The binder covers a mostly helical surface of a DUF1798 domain-containing protein from Paraliobacillus, where aromatic and aliphatic side chains lie among charged residues and neighbouring loops. It is a 74-residue minibinder that meets this surface chiefly through its second helix.

Target sequence: MTVKELTIELKETLNQLKDNYFHQDKPENKRDLTFFTYVKEATGPVFQLVEQWEVHTAEEVKKRTLRIHPQQVVSTRENVELLLMHSYYIDVKENRYMNLYNSVMYVLDIILDDLK

Starting binder: MKSVEEISSEIIDDIVEALKDSKLEESKLKFDIKLRVYHEIRKLIGDPKERKLFTEKKIKRITSKALKIILERR

Modelled complex:
Amino acid sequence: MTVKELTIELKETLNQLKDNYFHQDKPENKRDLTFFTYVKEATGPVFQLVEQWEVHTAEEVKKRTLRIHPQQVVSTRENVELLLMHSYYIDVKENRYMNLYNSVMYVLDIILDDLK
Amino acid sequence: MKSVEEISSEIIDDIVEALKDSKLEESKLKFDIKLRVYHEIRKLIGDPKERKLFTEKKIKRITSKALKIILERR
């Protein structure tokens, strides 16, 4: 997949994660192991996606195809991982969640603008 | 009543034992550990106010310590 395709898919995925955070639609089953397994299965594909995104985006930054700094790629990868955790383990306030979400979207939007 | 440090040590010990035979590549292992840290905090601490003592920075440190131990024992 191209950086453009990965970035679009990542944006769509993160928007869905945000909806999960705000709706808090979780199974009423309170078995911690069952919930852990559910979260692991739900987050695994997104983690693989952001891992692929990071590798390809870092390469394009090295080639100077993109105007973002390498640290923005690293911090975006880390912020996506935090969003994965907070989307399912709701332990942060809404404005912390949205600060993380908006920081990620800001970088992703710059990338898409560069690749138009 | 257990301190944040005592709970952190218990979390690390549990994760190290659970993943001692894992062959996951380092980045995937680190993510698995981090997910398990969030799970253990919820499992061990019923009071949401006490769970908030485990900041994102603290969780990152716990994850890094567990990762180091697991990798050193490979």

All structures, and all verdicts on whether an edit helps, harms or preserves binding, are computed rather than measured. Each mutant is made from the running best, initially the starting binder, and compared with it.

F31V is predicted to impair binding severely. On helix 2, the binder's Phe31 lies against target Thr43, Phe47, Glu81, Leu84 and Met85, whereas valine reaches only Phe47. A short, branched side chain seems unable to fill this broad site.

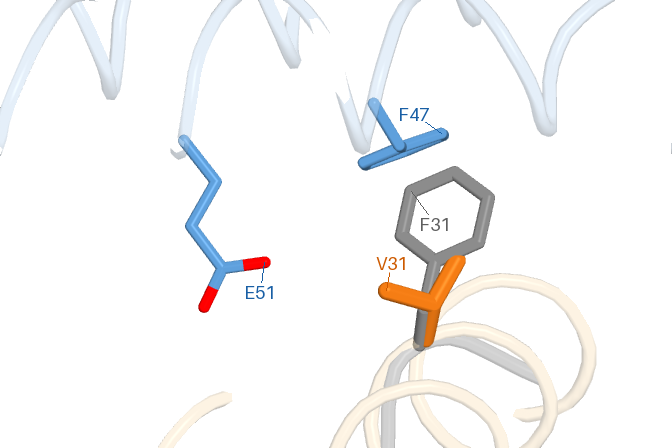
F31V beside target Phe47 and Glu51, with the old binder laid onto the new pose, the old side chain gray, the new one orange and target residues blue. Only one of the repeated predictions is pictured each time, with dashes for its possible hydrogen bonds; the discussion ignores those that don't recur across predictions.

E56D/L67H ranks about the same and is not kept. On helix 4, Asp56 preserves the glutamate's contact with target Leu82, hydrogen bond to His86 and salt bridge to Arg96, so a shorter acid appears sufficient. Binder position 67 makes no lasting contact either way.

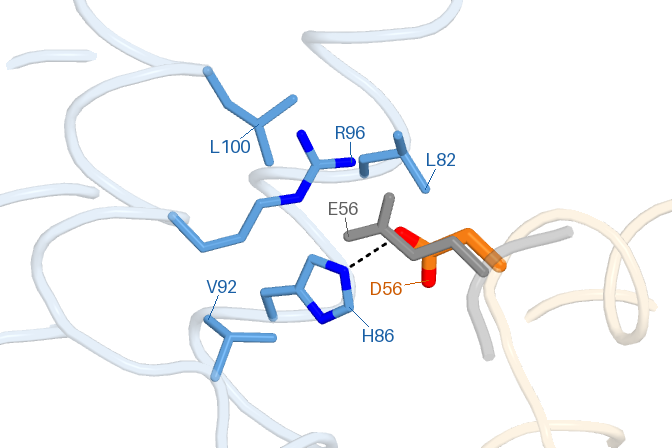
E56D with target Leu82, His86 and Arg96.

With Y38Q/R42H/E56K, the modelled interaction gets much weaker. Binder Gln38 gains a hydrogen bond to target Asp91 but loses Met85, while binder His42 shifts from target Tyr89 to Lys30 and Arg31. Lysine at 56 gives up the links to target His86 and Arg96. That charge reversal is a plausible culprit, though the edits are not separated.

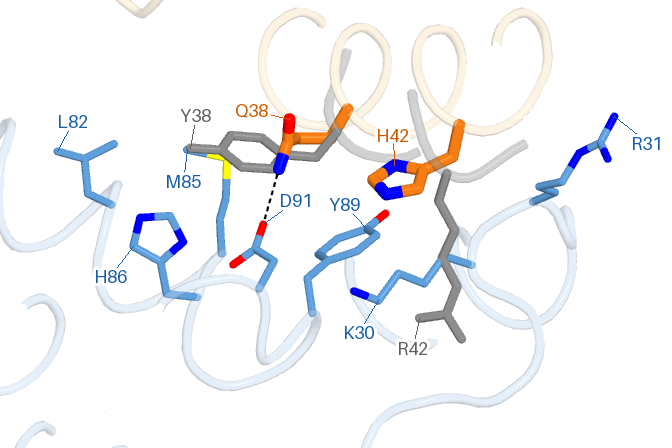
R42H and Y38Q with target Lys30, Arg31, Met85, Tyr89 and Asp91.

S27N/F31M is expected to reduce affinity. Binder Asn27 keeps the serine's hydrogen bond to target Glu51, but methionine retains only Phe47 and Met85 among the ring's target partners. This suggests that thinner packing at 31 is the cost.

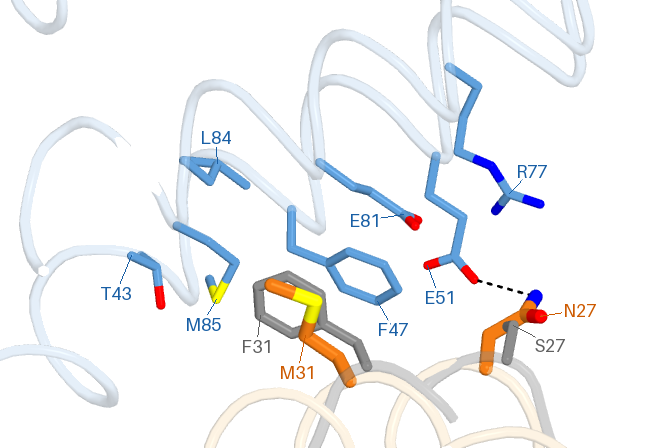
F31M and S27N with target Thr43, Phe47, Glu51 and Met85.

L35T/R36D ranks far worse. In the middle of helix 2, Leu35 nestles among target Phe36, Val39, Lys40, Met85 and Tyr89; the smaller, polar threonine merely grazes Lys40 and Met85. Binder Asp36 turns a like-charge pairing with target Lys40 into a salt bridge but loses Phe36. Better charge matching apparently cannot repay the lost packing.

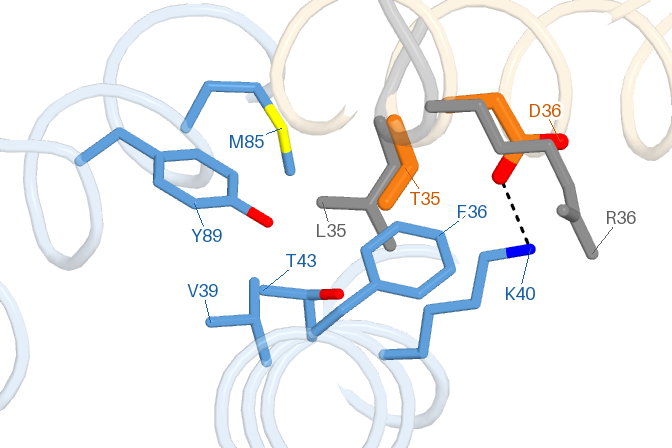
L35T and R36D with target Phe36, Val39, Lys40 and Met85.

For L35N/E56V, predicted binding is badly impaired. The complex cannot be placed reliably, so there are no new contacts to interpret. A polar amide in the leucine's greasy site and the loss of the acid facing target Arg96 could both contribute.

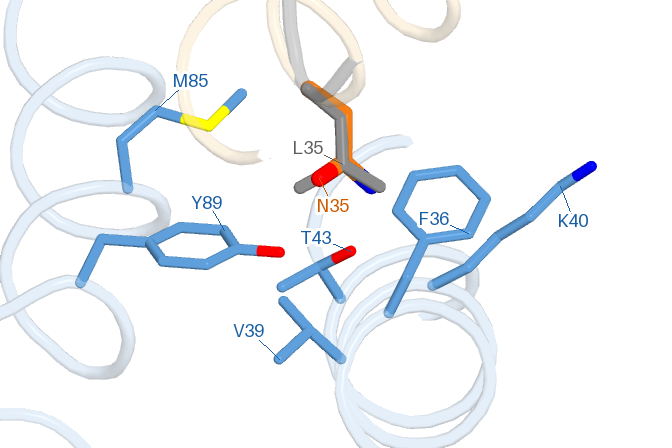
L35N laid onto the earlier design's pose, with target Phe36, Val39, Met85 and Tyr89.

G46P is predicted to improve binding and becomes the running best. In the loop after helix 2, glycine has no steady partner, whereas proline rests against target Arg31. Proline also restricts the backbone, which may lower the cost of ordering the loop.

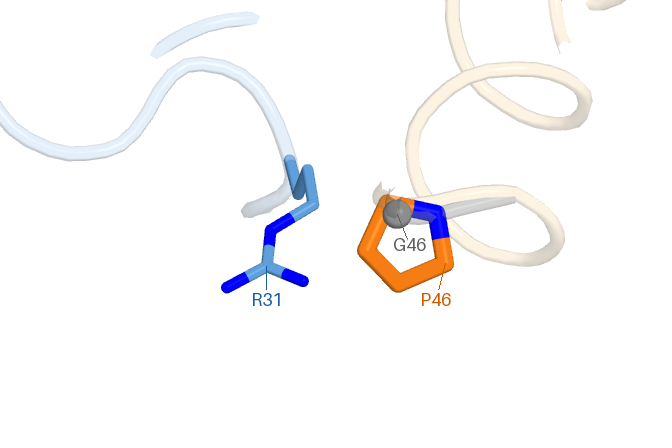
G46P beside target Arg31.

F31M/Y38F greatly weakens the modelled interaction. Binder Met31 misses target Thr43 and Leu84, while binder Phe38 keeps target Met85 and Tyr89 and adds His86. Suspicion falls on the methionine, which also features in an earlier poor mutant, although neither tests it alone.

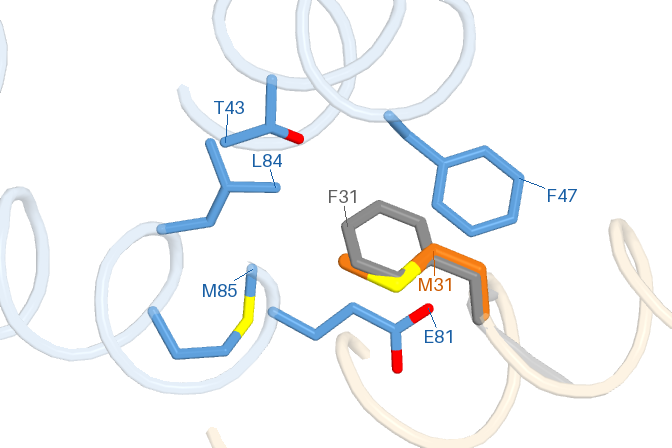
F31M with target Thr43, Phe47, Glu81, Leu84 and Met85.

L35F/K43R is expected to reduce affinity sharply. Binder Phe35 keeps the leucine's partners and adds target Tyr89, and binder Arg43 forms a backbone hydrogen bond with target Arg31. These contacts do not explain the drop. Elsewhere, binder Phe31 loses target Thr43, hinting that extra bulk at 35 disturbs how the helix sits.

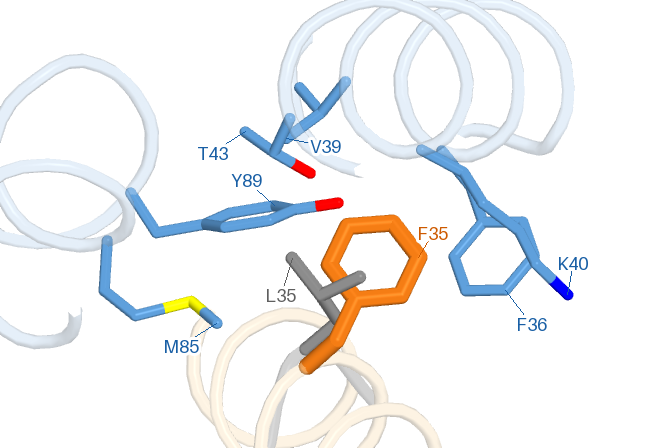
L35F with target Phe36, Val39, Lys40, Thr43, Met85 and Tyr89.

E56Y ranks far worse than the running best. The tyrosine abandons target Leu82, His86 and Arg96 for Glu78 and Glu81, and binder Phe31 loses its hold on target Glu81 and Met85. As a lone edit, it suggests that the acid anchors helix 4 in a way a large neutral ring cannot.

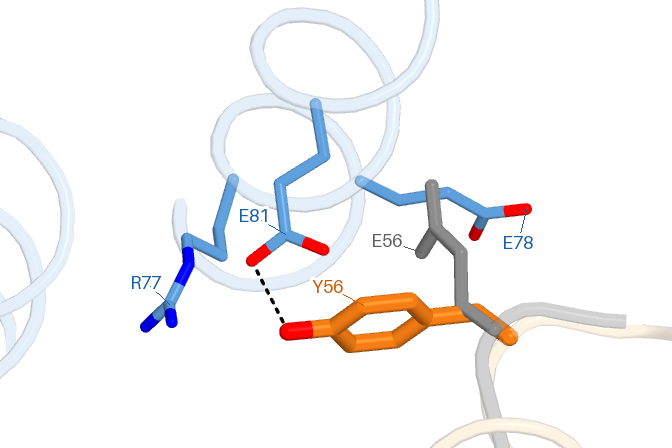
E56Y with target Arg77, Glu78 and Glu81, the old binder laid onto the new pose.

L35Y/H39Q/E56Q is predicted to impair binding heavily, and no trustworthy arrangement of the complex emerges. The edits enlarge position 35, replace a histidine that lies against target Asp32 and Phe36, and neutralise the acid at 56. Any of these might be responsible.

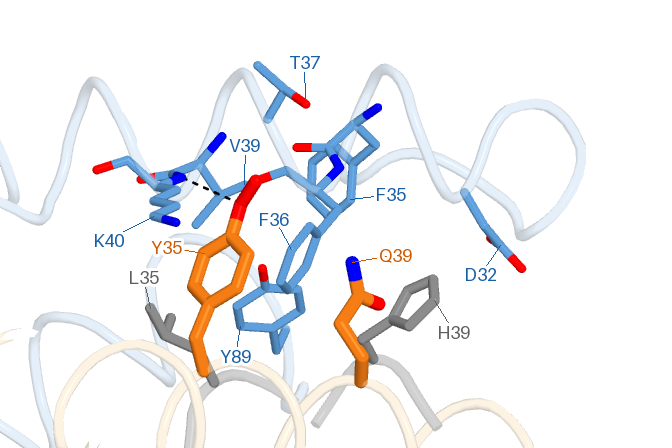
L35Y and H39Q with target Asp32, Phe36, Val39, Lys40 and Tyr89.

With D32L, expected affinity falls steeply. The binder's Asp32 forms a salt bridge with target Lys40; leucine touches that lysine and Phe36 but cannot pair with the charge. The bridge from binder Lys28 to target Glu51 also disappears. This edge of the site seems to value charge pairing above extra hydrophobic contact.

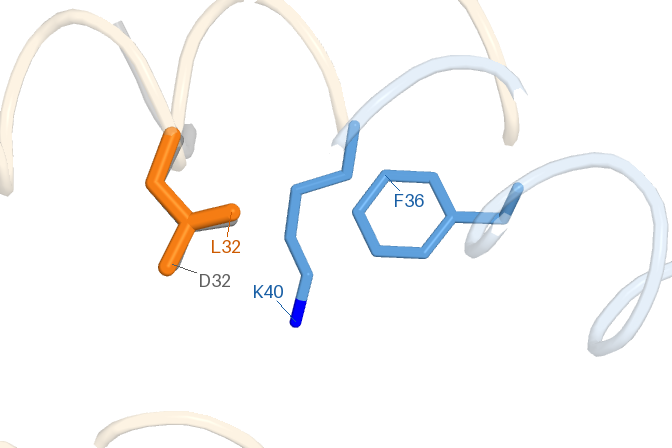
D32L with target Phe36 and Lys40.

K34L leaves predicted binding essentially unchanged and is not carried forward. Leucine gives up the salt bridge to target Glu81 while staying against Met85, so that bridge looks dispensable, at least when a nonpolar side chain takes its place.

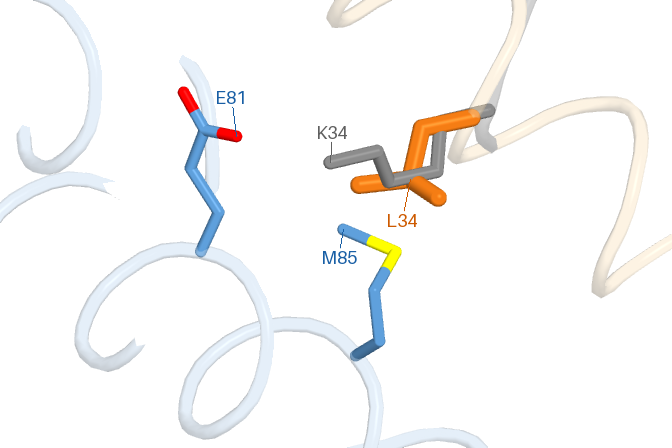
K34L with target Glu81 and Met85.

R42H/K43R strengthens the modelled interaction, and both edits join the running best. Near the end of helix 2, His42 replaces the arginine's salt bridge to target Asp91 with a hydrogen bond, stays against Tyr89 and adds a backbone hydrogen bond with Arg31. Binder Arg43, like the lysine before it, only brushes target Arg31. The compact ring may fit these loops better, but the gain belongs to the pair. Each edit appears earlier in a much poorer mutant, where its companions may have been the problem.

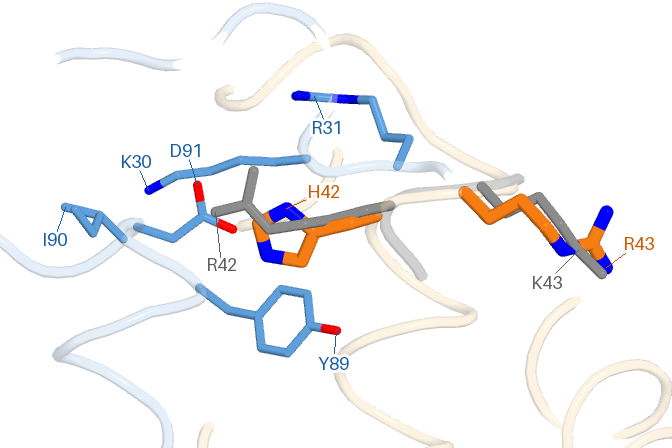
R42H and K43R with target Lys30, Arg31, Tyr89 and Asp91.

K34L/Y38F/E56D is expected to enhance affinity and takes over as the running best. Binder Leu34 lies against target Glu81 and Met85, and binder Phe38 adds target Leu82 to the tyrosine's partners. The shorter acid at 56 keeps its links to target His86 and Arg96. Elsewhere, binder Ser27 gains a hydrogen bond to target Arg77, and binder Lys30 a salt bridge to target Glu78. The combination may seat the helices more snugly, though no single edit can claim the credit.

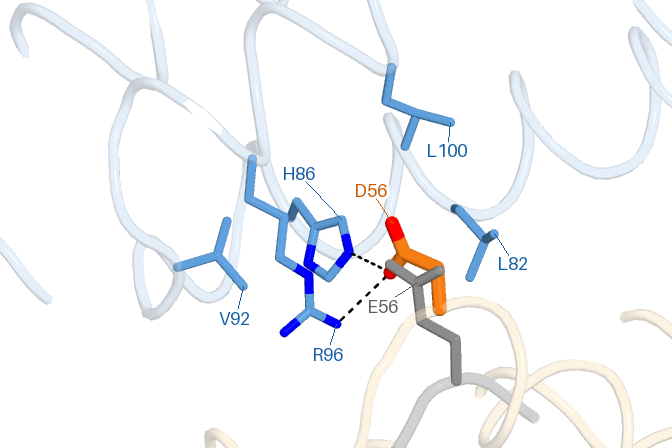
E56D with target Leu82, His86, Val92, Arg96 and Leu100.

L34K/R51N ranks far worse. Lysine at 34 restores the salt bridge to target Glu81 but loses Met85. On helix 3, Arg51 pairs with target Asp91, whereas asparagine finds no stable partner. Since lysine and leucine at 34 rank alike in an earlier setting, losing the arginine is the likelier cause.

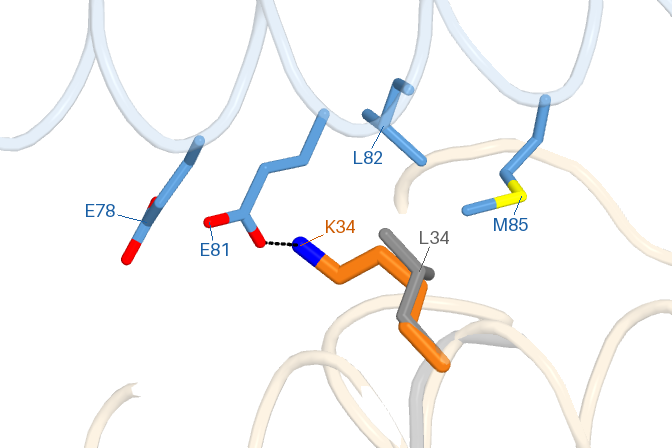
L34K with target Glu78, Glu81, Leu82 and Met85.

The best design overall therefore carries K34L/Y38F/R42H/K43R/G46P/E56D. It ranks far better than the start, and its interface is predicted with confidence.

Final binder: MKSVEEISSEIIDDIVEALKDSKLEESKLKFDILLRVFHEIHRLIPDPKERKLFTDKKIKRITSKALKIILERR

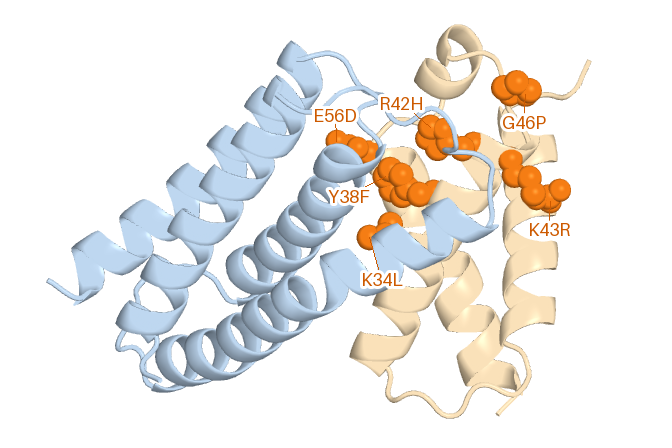
The whole final complex, with the target pale blue, the binder pale orange and side chains that differ from the start as orange spheres.

Against this target, the predictions favor a hydrophobic stripe along binder helix 2. Position 31 is best served by phenylalanine, spanning target Thr43, Phe47, Leu84 and Met85, and position 35 by leucine, against target Phe36 and Val39. Binder Leu34 and Phe38 extend the stripe around target Met85, although their benefit appears only together with E56D.

Around that stripe, the predictions favor matched charges: aspartate at 32 for target Lys40, either acid at 56 for target His86 and Arg96, and probably arginine at 51 for target Asp91. Near the target's Arg31 loop, they prefer binder Pro46 and the His42 and Arg43 pair. They argue against shrinking position 31, putting polar or aromatic residues at 35, and giving up the acids at 32 and 56, even when the replacement makes new contacts.